Q: What surface does this antibody Fv cover on its target, a UspA domain-containing protein from Chloroflexota?

Target: MSKIILLVSKFHETNIMIKNASEIIKTHGGVLHLIYVIKMKMGVSIDAEVENLVEEGENYLDEATQTAKLPRNSIETQLLQARNIGPAIIYESNLINPDIIYLGQSKNYDNEKFLLDEDIKYIFENAKCDVVFFYNKNT

Starting heavy and light chains: VH: EVQLVESGGGLIQPGGSLRLSCAASGFTLRQHRMSWVRQAPGKGLEWVSVIRVFGGTKYADSVKGRFTISRDNSKNTLYLQMSSLRAEDTAVYYCARSYGFAFGYWGQGTMVTVSS VL: DIQMTQSPFTLSASVGDRVTITCRASQSISNKLNWYQQKPGKAPKLLIYAASNLISGVPSRFSGSESGTDFTLTISSLQPEDFATYYCQQSYSTRRTFGQGTKVEIK

A: It covers a glutamate-rich helix, from about E51 to Q66, the loop that follows with R72, and a strand running from I75 to Q81. Numbering is sequential along each chain, with no antibody scheme. Every structure and binding effect here is a model's prediction, presumably a reasonable guess but never a measurement.

Q: Call the best design so far the parent. In CDR-H2, heavy R52 forms salt bridges with target E49 and E58, and heavy F54 rests on target V54, L79, L80 and Q81. Heavy G100 in CDR-H3 grazes target D62 and T65. If I introduce R52S, F54A and G100E, does predicted binding go down?

A: Yes, it drops sharply, and no reliable pose emerges. Lost charge pairs, lost hydrophobic bulk and an acid beside target D62 could each contribute.

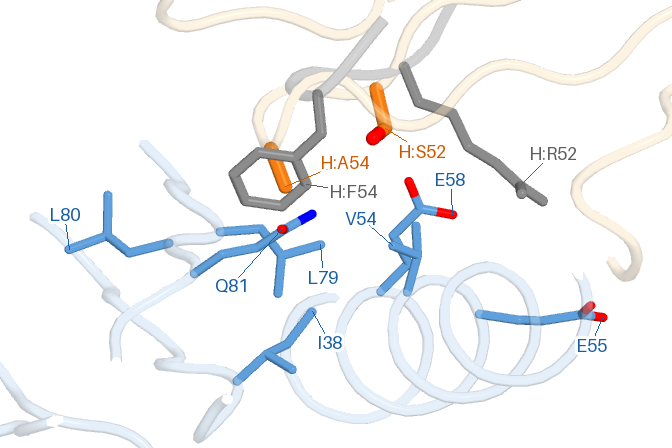
Heavy F54A and R52S near target V54, E58 and L79, with old side chains gray, new ones orange and target residues blue. Only one of the repeated predictions is pictured each time, with dashes for its possible hydrogen bonds; the description keeps to bonds found in a majority of the models.

Q: Light Y49 in the framework and light N53 in CDR-L2 both brush target Q66. Would I regret ordering light Y49I and N53I with heavy G100D?

A: Probably; predicted binding gets far worse, and the pose is uncertain. Another acid near target D62 is suspect, but the light swaps could matter too.

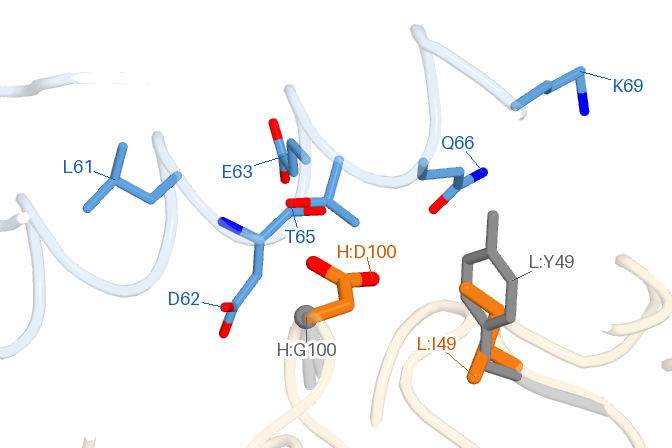
Heavy G100D and light Y49I, overlaid on the parent's pose near target D62, T65 and Q66.

Q: Is heavy F54L alone, at that contact with target V54 and L79 to Q81, expected to bind worse?

A: Yes, far worse, with no convincing placement. Leucine is also hydrophobic, so this patch between helix and strand seems to need the ring's broad, flat surface.

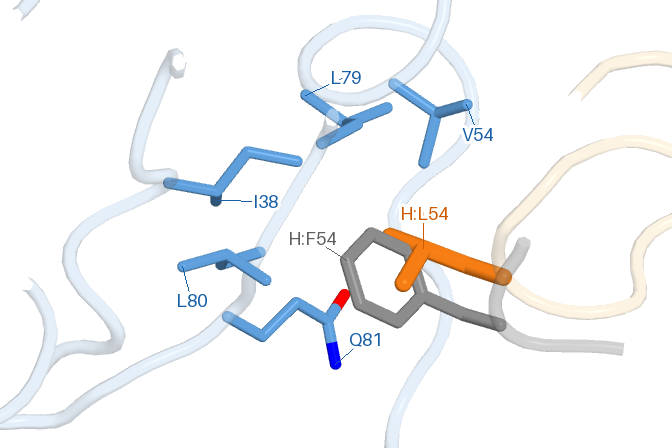
Heavy F54L near target V54, L79, L80 and Q81.

Q: Heavy R52 pairs with target E49 and E58, while heavy R97 in CDR-H3 only skims target E76. If I introduce R52H and R97I, does predicted binding fall?

A: No, it goes up, and this becomes the parent. Heavy H52 lies against target E55 and E58 and hydrogen-bonds to E58, while heavy I97 has no lasting contact. Heavy V53 gains a backbone hydrogen bond to target E58 and contact with L79, and heavy K58 now pairs with target E55. The compact histidine may let CDR-H2 settle closer, though neither swap is tested alone.

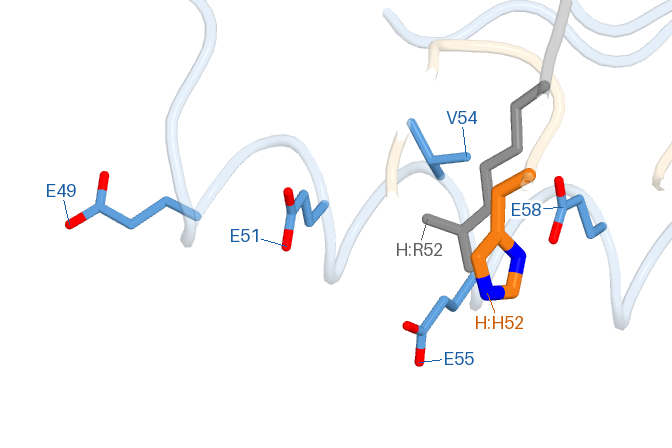
Heavy R52H near target E49, E55 and E58.

Q: Besides heavy H52 on target E58 and heavy F54 on the hydrophobic patch, heavy F101 in CDR-H3 covers target N59, D62, E63 and Q66. Would I regret heavy H52Q, F54I and F101L?

A: Probably; predicted binding is much weaker, without a dependable pose. Three rings disappear together, though the earlier leucine result suggests that losing F54 could be enough.

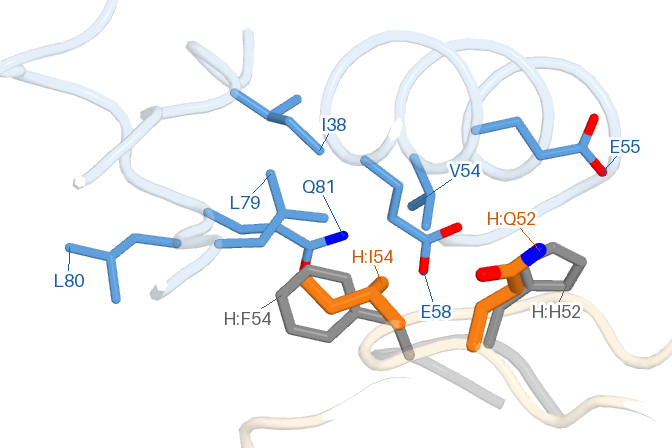
Heavy F54I and H52Q, overlaid on the parent's pose near target V54, E58 and L79.

Q: Light N53 sits just within reach of target Q66 and K69. Is light N53R predicted to bind worse?

A: Yes, much worse. The arginine finds no stable partner, light K32 loses its salt bridge to target E63, and light S56 leaves target P71. Repulsion from target K69 is possible, but the contacts don't establish the cause.

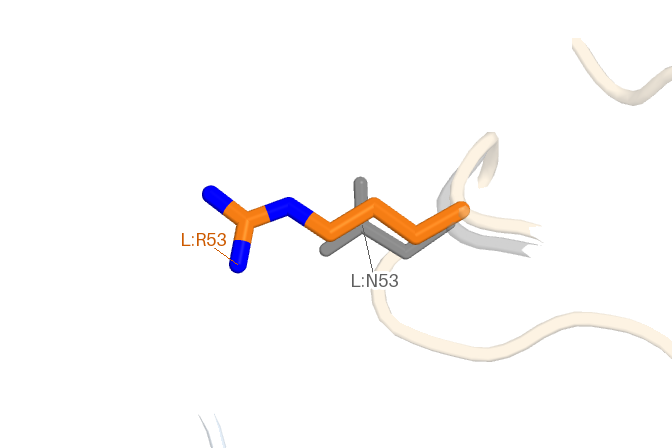
Light N53R, with no target residue close enough to draw.

Q: Heavy R33 in CDR-H1 forms salt bridges with target E58 and D62, and heavy K58 with target E55. If I introduce R33W and K58Q, does modelled binding go down?

A: Yes, steeply, and the model cannot place the binder with confidence. Both swaps remove a positive charge facing the acidic helix, which probably explains it.

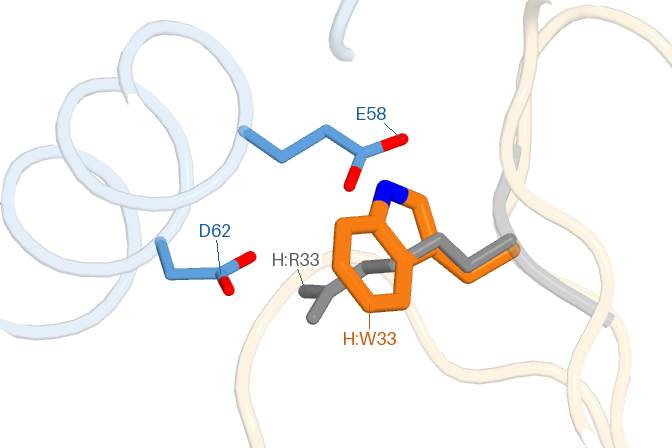
Heavy R33W, overlaid on the parent's pose near target E58 and D62.

Q: Heavy V53 touches target E58 and L79, and its backbone hydrogen-bonds to E58. Is V53P an order I'd regret?

A: Probably; predicted binding gets far worse, with no settled pose. Proline has no backbone NH to donate and restricts the loop's shape, either of which could break that bond.

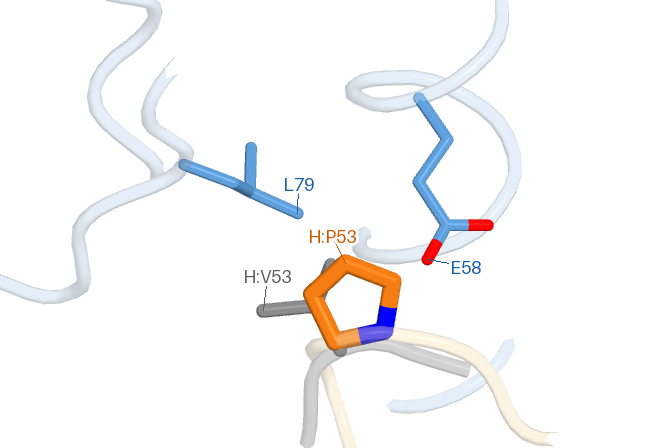
Heavy V53P, overlaid on the parent's pose near target E58 and L79.

Q: What about changing only heavy R33, the partner of target E58 and D62? Is R33Y expected to bind worse?

A: Yes, far worse, and no trustworthy pose remains. Heavy K58 is intact here, so changing the arginine is enough. Tyrosine can hydrogen-bond, but presumably cannot replace a positive charge shared between two acids.

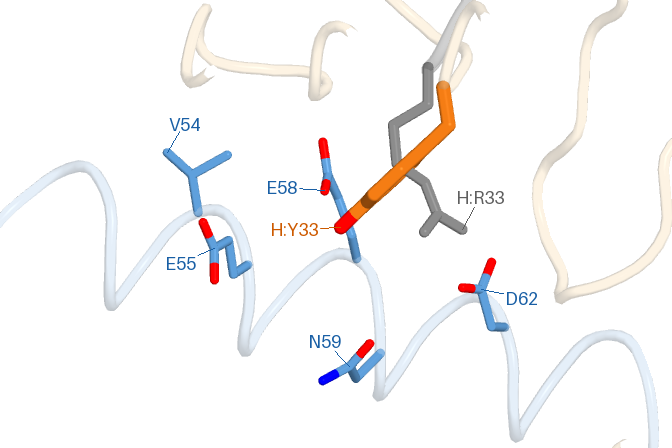
Heavy R33Y, overlaid on the parent's pose near target E58, N59 and D62.

Q: Heavy F101 spans target N59 to Q66, and light Y49 leans on target Q66. If I introduce heavy F101R and light Y49S, does predicted binding drop?

A: Yes, heavily, and the binder shifts. Heavy R101 forms a salt bridge with target E58 and a hydrogen bond to N59, while light S49 has no consistent contact. Heavy R30 and light R96 gain salt bridges to target E92 and E58, but heavy R33 loses target D62, and heavy H52 loses its E55 contact and E58 hydrogen bond. New charge pairs apparently cannot make up for the original fit.

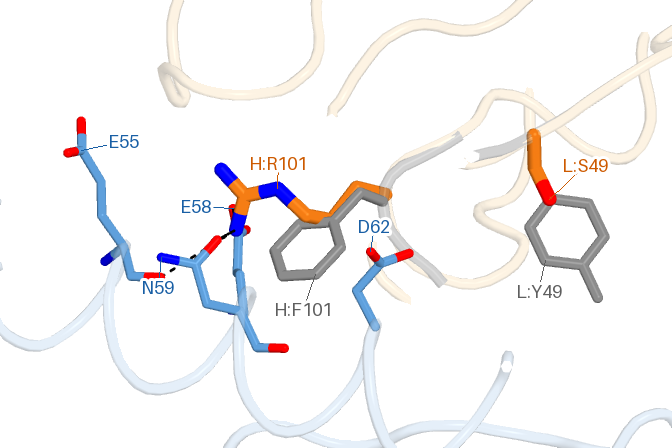
Heavy F101R and light Y49S, with target E55, E58, N59 and D62.

Q: Heavy Q31 in CDR-H1 grazes target T77 and Q78, while heavy H52 and V53 both hold target E58. Would I regret Q31N, H52N and V53S?

A: Not really; predicted binding is about unchanged, and the parent stays. Heavy N31 still only skims the strand, and N52 hydrogen-bonds to target E51 and touches V54. Heavy S53 keeps the backbone bond to target E58 and adds one from its side chain, perhaps offsetting the histidine's lost bond.

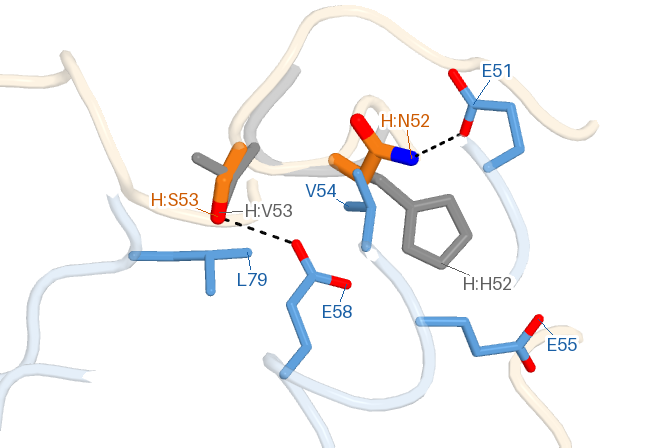
Heavy H52N and V53S near target E51, V54, E58 and L79.

Q: Heavy G100 has only glancing contact with target D62 and T65. Is G100N alone predicted to bind worse?

A: Yes, far worse, with the pose left in doubt. Asparagine is neutral, so charge repulsion cannot explain every loss here. There may be no room for a side chain, or the loop may need a backbone shape that favors glycine.

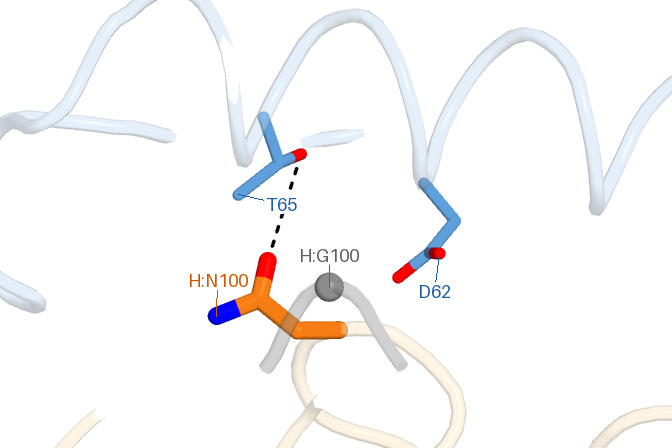
Heavy G100N near target D62 and T65.

Q: Light I55 in CDR-L2 rests against target R72. If I introduce I55E, does computed binding go down?

A: No, it goes up, giving a new parent. The glutamate forms a salt bridge with target R72, which likely suits that charged side chain better than a hydrophobic neighbor does.

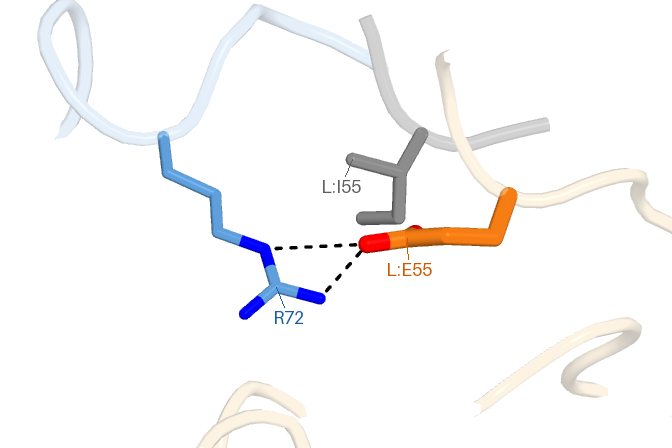
Light I55E beside target R72.

Q: In this parent, heavy Q31 touches target Q78 and hydrogen-bonds to the L79 backbone. Heavy Y99 in CDR-H3 lies on target T65 and R72, and light E55 pairs with R72. Would I regret heavy Q31N and Y99F with light E55Q?

A: No, predicted binding improves, and all three carry forward. Heavy F99 adds target I75 to those contacts, and heavy R33 gains a hydrogen bond to target N59. Heavy N31 now just brushes target T77 and Q78, and light Q55 has little contact with R72. Dropping the hydroxyl may help the ring nestle against I75, but no swap can be credited separately.

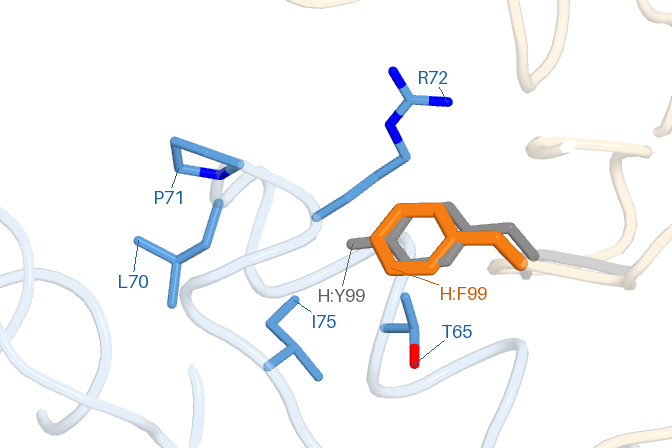
Heavy Y99F near target T65, R72 and I75.

Q: Heavy R33 now engages target E58, N59 and D62, and light T94 in CDR-L3 hydrogen-bonds to target E55. Is heavy R33I with light T94Q expected to bind worse?

A: Yes, much worse, with no credible pose. That fits the other losses of this arginine, though the light swap's share is unknown.

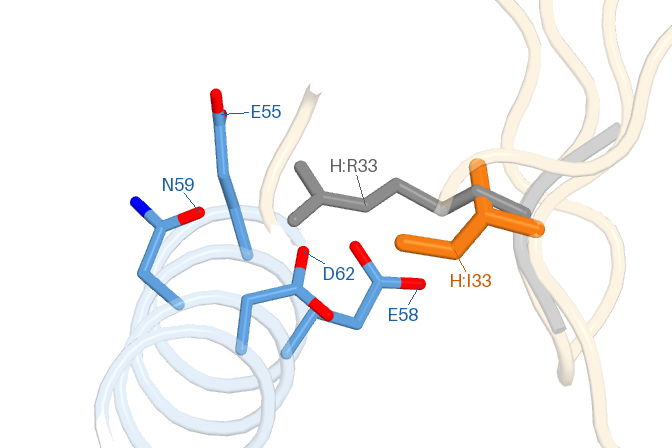
Heavy R33I, overlaid on the parent's pose near target E58, N59 and D62.

Q: Which design comes out best?

A: The one carrying heavy Q31N, R52H, R97I and Y99F, with light I55Q. It is predicted to bind far better than the start, through a confidently modelled interface.

Final sequences: VH: EVQLVESGGGLIQPGGSLRLSCAASGFTLRNHRMSWVRQAPGKGLEWVSVIHVFGGTKYADSVKGRFTISRDNSKNTLYLQMSSLRAEDTAVYYCAISFGFAFGYWGQGTMVTVSS VL: DIQMTQSPFTLSASVGDRVTITCRASQSISNKLNWYQQKPGKAPKLLIYAASNLQSGVPSRFSGSESGTDFTLTISSLQPEDFATYYCQQSYSTRRTFGQGTKVEIK

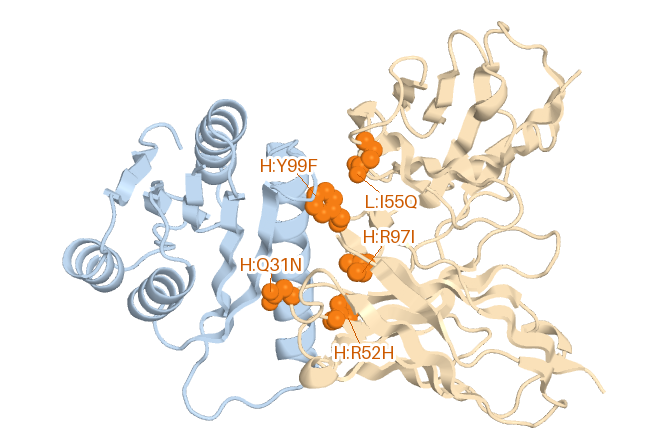
The final complex, target pale blue and binder pale orange, with side chains that differ from the start as orange spheres.

Q: So what does this target want from a binder?

A: The predictions favor positive charges placed against the acidic helix, above all heavy R33 at target E58 and D62. Heavy K58 at target E55 and light K32 at target E63 accompany it. Heavy 52 accommodates histidine, or asparagine alongside S53, and heavy 53 seems to need a backbone free to bond to target E58.

They also favor aromatic rings: heavy F54 on target V54 and L79 to Q81, heavy F99 by target T65, R72 and I75, and heavy F101 along the helix, although only F54 is tested alone. Near target R72, glutamate at light 55 is predicted to beat isoleucine, but the best design has glutamine, so that salt bridge looks optional.

They argue against replacing heavy R33, F54 or G100, against proline at heavy 53, and against assuming that an acidic surface welcomes arginine anywhere, as at light 53. Even a residue that hardly meets the target can be costly to change.